# Design review: a nanobody against a Cohnella adhesin

The target was an adhesin from Cohnella, possibly a single domain of it.

Target sequence: MKISDEAKVILTSALAENDCDCLRVISEAYCCGPELSFELNKRQAHDTATTINGIVVVMDAQTTSKAENITITTNDVGELVMEDAGPSCCS

Starting nanobody, numbered sequentially along the chain: QVQLVESGGGLAKPGGSLRLSCVATGTISEILAMGWYRQAPGKDRELVAEITLLGKIRYADSVKGRFTISRDDAKNAVYLQMSDLKSEDTAVYYCNIKELKVRGGSIETEDYWGQGTRVTVSS

Computed backbone of the complex, before any changes:
Amino acid sequence: MKISDEAKVILTSALAENDCDCLRVISEAYCCGPELSFELNKRQAHDTATTINGIVVVMDAQTTSKAENITITTNDVGELVMEDAGPSCCS
Amino acid sequence: QVQLVESGGGLAKPGGSLRLSCVATGTISEILAMGWYRQAPGKDRELVAEITLLGKIRYADSVKGRFTISRDDAKNAVYLQMSDLKSEDTAVYYCNIKELKVRGGSIETEDYWGQGTRVTVSS
Repeated sequence: MKISDEAKVILTSALAENDCDCLRVISEAYCCGPELSFELNKRQAHDTATTINGIVVVMDAQTTSKAENITITTNDVGELVMEDAGPSCCS
Repeated sequence: QVQLVESGGGLAKPGGSLRLSCVATGTISEILAMGWYRQAPGKDRELVAEITLLGKIRYADSVKGRFTISRDDAKNAVYLQMSDLKSEDTAVYYCNIKELKVRGGSIETEDYWGQGTRVTVSS
């Protein structure tokens, strides 16, 4: 998983403003593979955390494997998006 | 709740200049982007200019080199300096602000729109 410098600035500010300390990445299984999402959260005692571009990220082992090709960045209007380097399809 | 106060519209002659201003008031978390859209009668609303939190700027091709957008984060304000005005620039101009909201940990973007300020360029 990667986090762009643009996303880092936004996430750092959002974490501080909302009294959060980590980004939690969540996966759900769909026909084309897991759909990934993220939320601002507080780190729990059992969380497995890693630091990506200065952002503490929490995800389970299954999510970690899927997130390898994901970049959190901004789109042309400055919104946070998750980009997948691999093709997205339902087969 | 966020309110947008627009000013600076009006009547101009071709080749003239106007400066539009938009100030956001109320409780505002983080502004991801601020910009200006316009809508002429019988046409769809189109982007004119937008500036993001990190300073990335986009212009419609029709206004490049004539219009300049800027923002003042201390005032939560966005400005559009319009120069070399043409009759094709006649429209209602709308301020737009994209605010980052966090709800239950989820990151959302909310759009806020001004009431519109009319710009008329008469030949």

All structures and effects on binding described here were predicted by computation, not measured.

## 1. Arginine in place of Lys56

The binder's Lys56, in CDR2, formed a salt bridge with target Asp76. With arginine there, predicted binding showed no real change from the running best, the starting design. Arg56 paired with target Glu6 instead and hydrogen-bonded to the Asn75 backbone, while binder Glu50 lost contact with Val77. One salt bridge had apparently been traded for another, and lysine stayed.

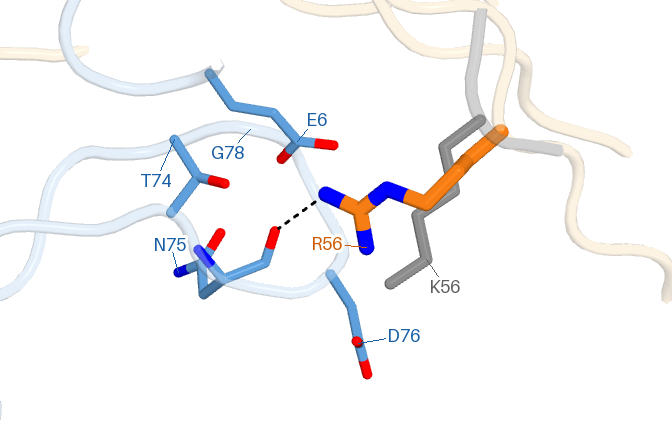
Arginine in place of Lys56 near target Glu6, Asn75 and Asp76, with the old side chain gray, the new one orange and target residues blue. Only one of the repeated predictions is pictured each time, with dashes for its possible hydrogen bonds; the description keeps to bonds found in a majority of the models.

## 2. Asparagine in place of Leu54

Leu54, in CDR2, rested against Glu6 and Val9 of the target's helix. The asparagine mutant was classed as sharply lowering predicted affinity. No reliable pose emerged, so its contacts were unknown, but a polar amide probably made a poor substitute for hydrocarbon beside Val9.

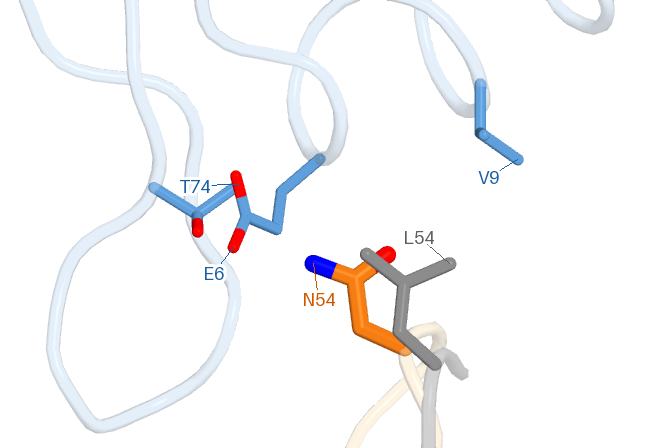
Asparagine in place of Leu54, overlaid on the earlier pose, with target Glu6, Val9 and Thr74.

## 3. Isoleucine in place of Leu32

Leu32, in CDR1, lay against target Ile10. The isoleucine mutant was predicted to bind about as well as the running best. Ile32 kept that contact and also reached Glu79. The site seemed to accept either branching pattern at this size, and leucine was retained.

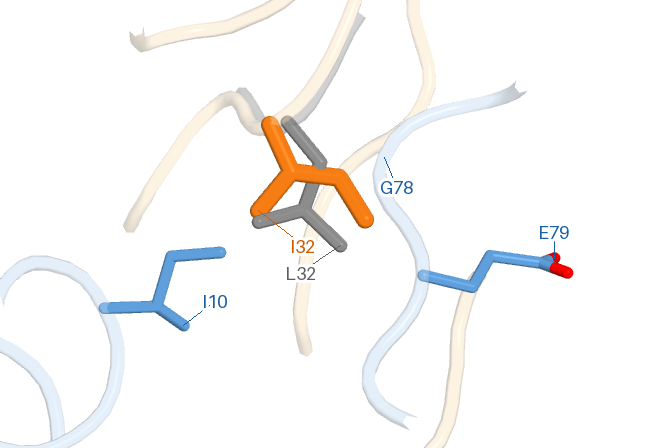
Isoleucine in place of Leu32, with target Ile10, Gly78 and Glu79.

## 4. Asparagine in place of Lys98

Lys98, in CDR3, leaned on Val77 in a target loop. The asparagine mutant was modelled as engaging the target far less strongly than the running best did. It could not be placed with confidence. Lysine's long hydrocarbon stem may have covered the valine in a way that a short polar side chain could not.

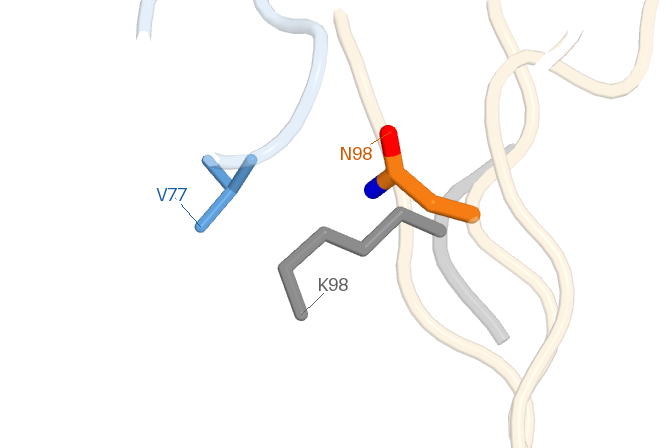
Asparagine in place of Lys98, with target Val77.

## 5. Histidine in place of Val102

Val102, in CDR3, touched Asn18 on the target's helix and Leu40 on a strand. Introduced here, histidine was a large setback for predicted binding. The complex had no dependable pose; a larger, more polar ring plausibly fitted badly between helix and strand.

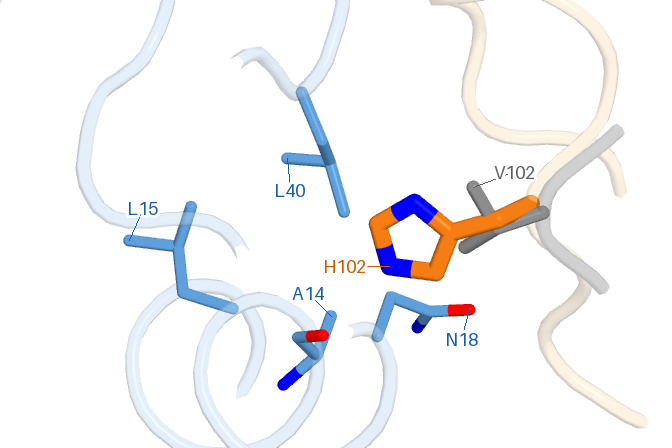
Histidine in place of Val102, overlaid on the earlier pose, with target Ala14, Leu15, Asn18 and Leu40.

## 6. Tryptophan in place of Leu32

Leu32 supplied CDR1's nonpolar contact with target Ile10. Tryptophan at this position was a steep computed regression from the running best. No trustworthy binding arrangement was found. Since isoleucine had been tolerated, the likely problem was the bulk of the indole ring.

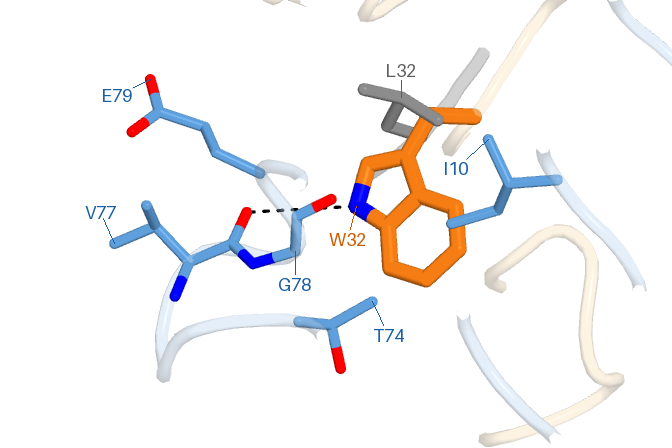
Tryptophan in place of Leu32, with target Ile10, Val77, Gly78 and Glu79.

## 7. Phenylalanine in place of Leu53

Leu53, in CDR2, only grazed target Ile10. The phenylalanine mutant was classed as preserving predicted affinity. Its ring settled against both Val9 and Ile10, so there was evidently room, but the contacts did not explain why the extra packing brought no gain. Leucine stayed.

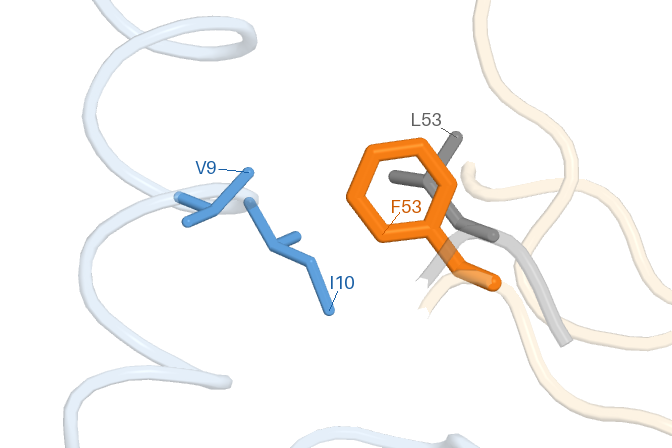
Phenylalanine in place of Leu53, with target Val9 and Ile10.

## 8. Phenylalanine in place of Leu32

This mutation put a single aromatic ring where the binder's Leu32 met target Ile10. The mutant was expected to bind far less avidly than the running best. As with tryptophan, its pose was uncertain. Together, the substitutions suggested a space suited to a branched aliphatic side chain and too tight for a rigid ring.

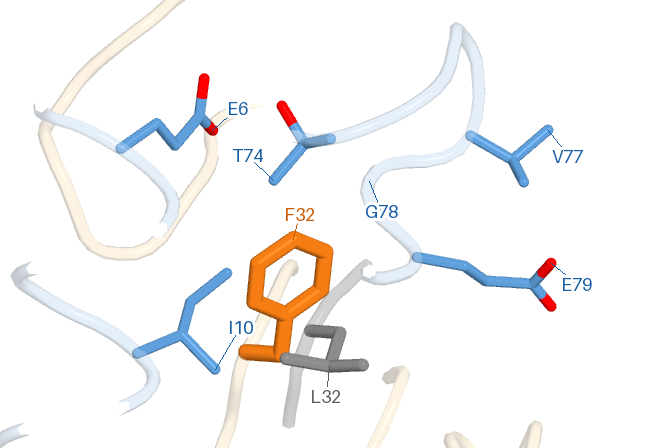
Phenylalanine in place of Leu32, with target Ile10, Val77, Gly78 and Glu79.

## 9. Isoleucine in place of Glu30

Glu30, in CDR1, hydrogen-bonded to target Ser13 but sat near the like charge of Glu17. The isoleucine mutant was modelled as engaging the target more strongly than the running best did, and took its place. Ile30 lay along the helix against Ser13, Ala14 and Glu17. Binder Ser29 gained a hydrogen bond to Glu17, and Leu32 reached Gly78. Relief of repulsion and new nonpolar packing could both have contributed.

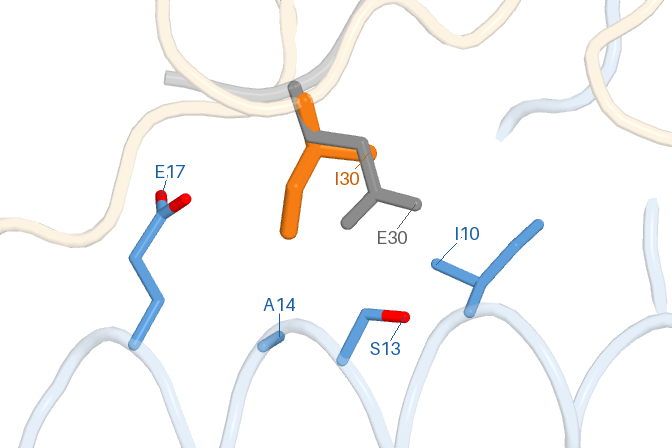
Isoleucine in place of Glu30, with target Ile10, Ser13, Ala14 and Glu17.

## 10. Proline in place of Ile107

Ile107, in CDR3, sat against a hydrophobic cluster of target Phe38, Leu40 and Leu80. Introduced into the Ile30 design, proline was a major setback for predicted binding, and left no credible pose. Its ring restricts the backbone, which may have disturbed both this packing and the nearby backbone hydrogen bond from binder Gly105 to Leu40.

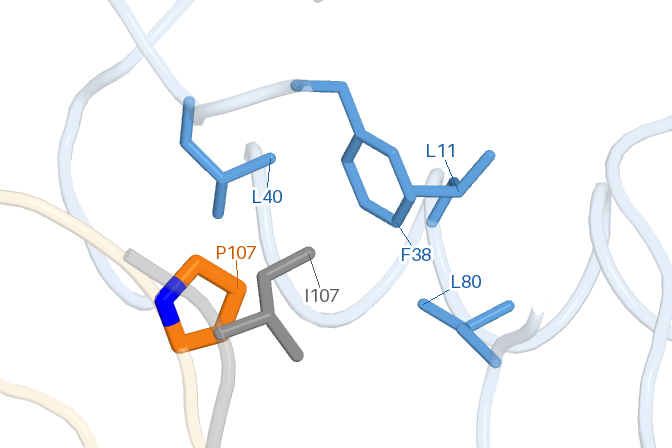
Proline in place of Ile107, overlaid on the earlier pose, with target Leu11, Phe38, Leu40 and Leu80.

## 11. Arginine in place of Lys56, alongside Ile30

In the Ile30 design, the binder's Lys56 had no consistent target contact. Arginine again left predicted binding about level with the running best. It formed a salt bridge with target Glu6 and hydrogen bonds to Thr74 and the Asn75 backbone. These bonds perhaps only repaid the cost of displacing water, and the mutation was not kept.

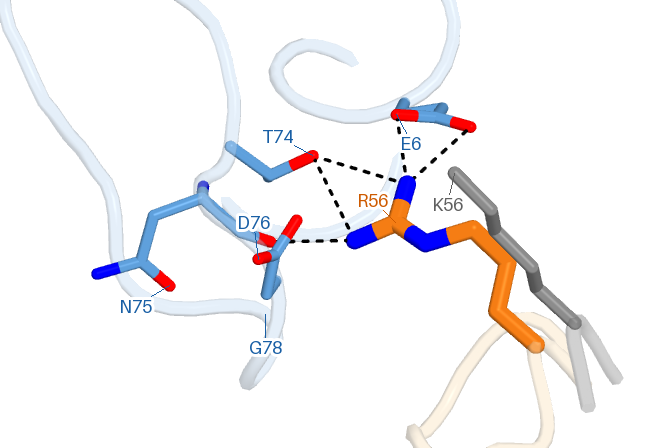
Arginine in place of Lys56, with target Glu6, Thr74, Asn75 and Asp76.

## 12. Asparagine in place of Ile30

The binder's Ile30 covered target Ser13, Ala14 and Glu17. The asparagine mutant was classed as strongly lowering predicted affinity, even though Asn30 hydrogen-bonded to Ser13 and Glu17. Asparagine, like isoleucine, lacks the original glutamate's charge, so removing repulsion did not appear sufficient. Nonpolar coverage of the helix probably mattered more than hydrogen bonding at this position.

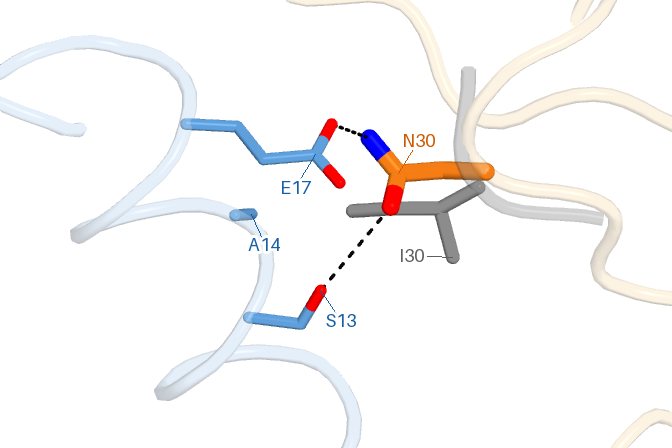
Asparagine in place of Ile30, with target Ser13, Ala14 and Glu17.

## 13. Valine in place of Leu54

The binder's Leu54 contacted target Glu6 and Val9. The valine mutant was predicted to bind about as well as the running best, and was not carried forward. Val54 held on to Glu6 but no longer reached Val9. Set beside the asparagine result, this suggested that nonpolar character mattered more than the Val9 contact itself.

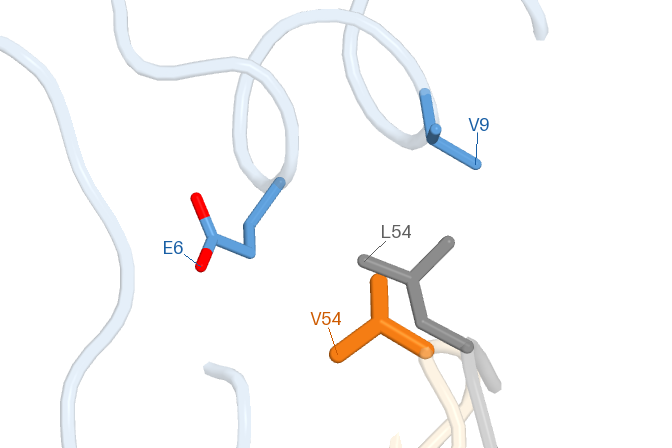
Valine in place of Leu54, with target Glu6 and Val9.

## 14. Threonine in place of Glu50

Glu50, in CDR2, lay against target Val77. The threonine mutant was modelled as engaging the target about as strongly as the running best did. Thr50 merely brushed Asp76, and binder Thr109 lost a hydrogen bond to Glu79. Neither lost interaction seemed essential in this mutant, though glutamate was retained.

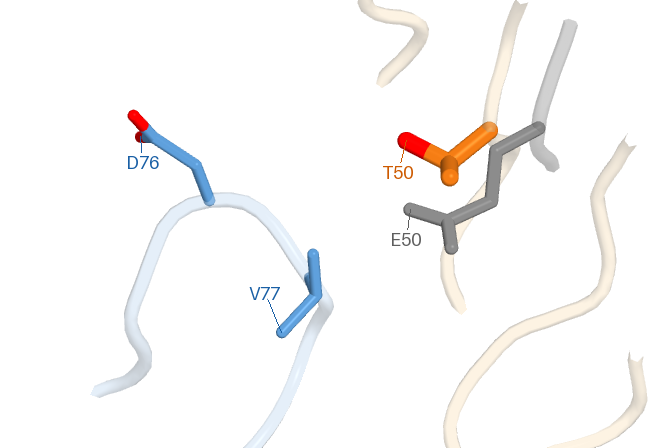
Threonine in place of Glu50, with target Asp76 and Val77.

## 15. Leucine in place of Lys98

The binder's Lys98 rested on target Val77. Introduced here, leucine was a neutral change for predicted binding, and lysine stayed. Leu98 contacted Val77 and Glu79, while binder Leu54 picked up Ile10. Tolerance of leucine but not asparagine implied that the position needed hydrocarbon against Val77 more than a positive charge.

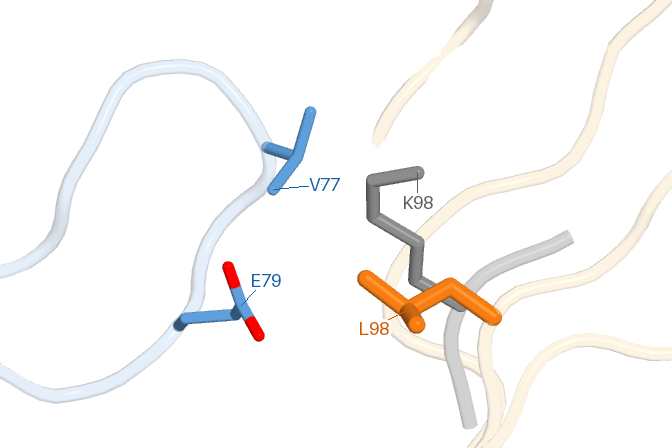
Leucine in place of Lys98, with target Val77 and Glu79.

## 16. Valine in place of Ile107

The binder's Ile107 touched target Phe38, Leu40 and Leu80. Valine was a computed improvement on the running best and was carried forward with Ile30. Val107 kept Phe38 and Leu40 but not Leu80, and binder Val102 lost contact with Leu40. Those losses did not explain the gain. Possibly the smaller side chain seated more easily while, unlike proline, leaving the backbone free to keep its shape.

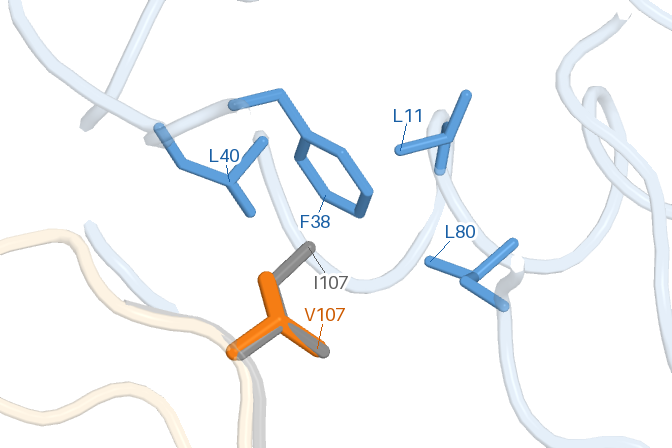
Valine in place of Ile107, with target Leu11, Phe38, Leu40 and Leu80.

## 17. Tryptophan in place of Ser29

Ser29, in CDR1, hydrogen-bonded to target Glu17. The tryptophan mutant was classed as greatly lowering predicted affinity. Trp29 lay against Glu17 without the hydrogen bond; binder Val102 regained Leu40, and Thr52 lost its contact with Val77. A bulky ring was probably a poor exchange for a hydroxyl beside the carboxylate, and may have shifted the binder.

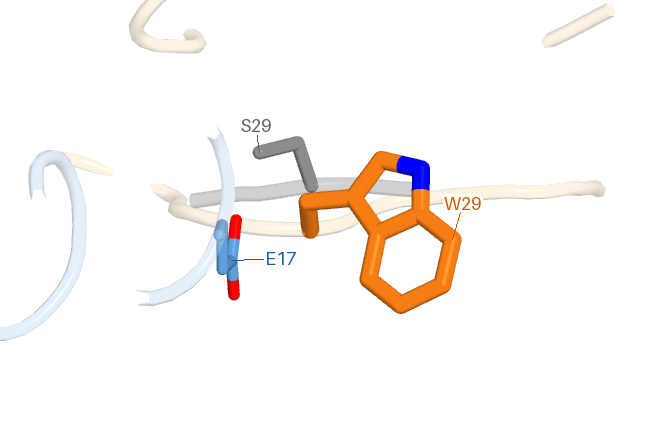
Tryptophan in place of Ser29, with target Glu17.

## 18. Asparagine in place of Thr109

Thr109, in CDR3, both touched and hydrogen-bonded to target Glu79. The asparagine mutant was expected to bind less avidly than the running best. Asn109 preserved both interactions, so the local contacts did not account for the decline. Elsewhere, binder Val102 regained Leu40 and Thr52 lost Val77, hinting at a small change in seating.

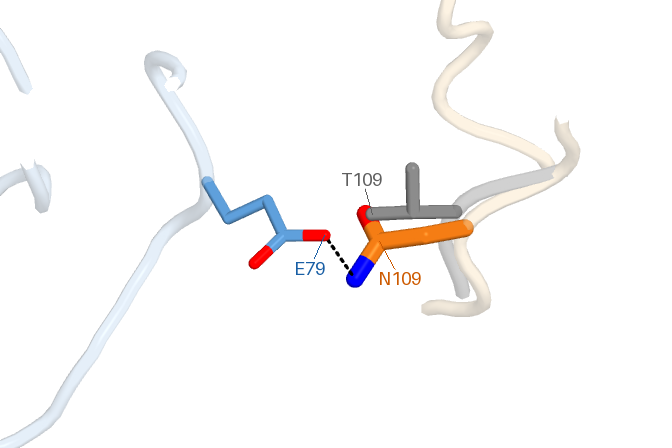
Asparagine in place of Thr109, with target Glu79.

## The resulting design

The best design overall carried isoleucine in place of Glu30 and valine in place of Ile107. It was predicted to bind far better than the starting nanobody, with moderate confidence in the modelled interface.

Final sequence: QVQLVESGGGLAKPGGSLRLSCVATGTISIILAMGWYRQAPGKDRELVAEITLLGKIRYADSVKGRFTISRDDAKNAVYLQMSDLKSEDTAVYYCNIKELKVRGGSVETEDYWGQGTRVTVSS

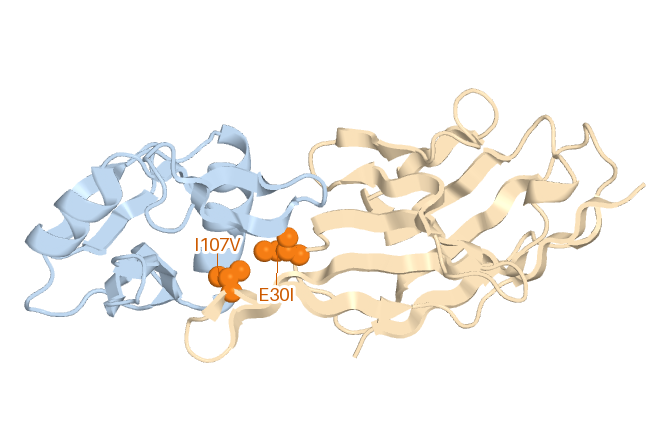
The final complex, with the target pale blue, the binder pale orange and the side chains that differ from the start as orange spheres.

## What this target wants from a binder

Along the target's helix, the predictions favored aliphatic side chains: isoleucine at binder position 30 over Ser13, Ala14 and Glu17, leucine or isoleucine at 32 against Ile10, and leucine or valine at 54 beside Glu6. They also favored keeping the small hydroxyl of binder Ser29 next to Glu17.

In CDR3, they favored valine at 102 by target Asn18, valine at 107 against Phe38 and Leu40, and threonine at 109 by Glu79. Binder Gly105 bonded to the Leu40 backbone, although it was never varied. Target Val77 was best met by lysine or leucine at 98, with binder Thr52 alongside. Binder Lys56 and Arg58 met Asp76, but the substitutions tried at 50, 53 and 56 made little predicted difference.

The predictions argued against glutamate at 30, asparagine at 30, 54, 98 or 109, aromatic rings at 29, 32 or 102, and proline at 107. Overall, they favored modestly sized, well-fitting nonpolar side chains, and added contacts alone were no guide to better predicted binding.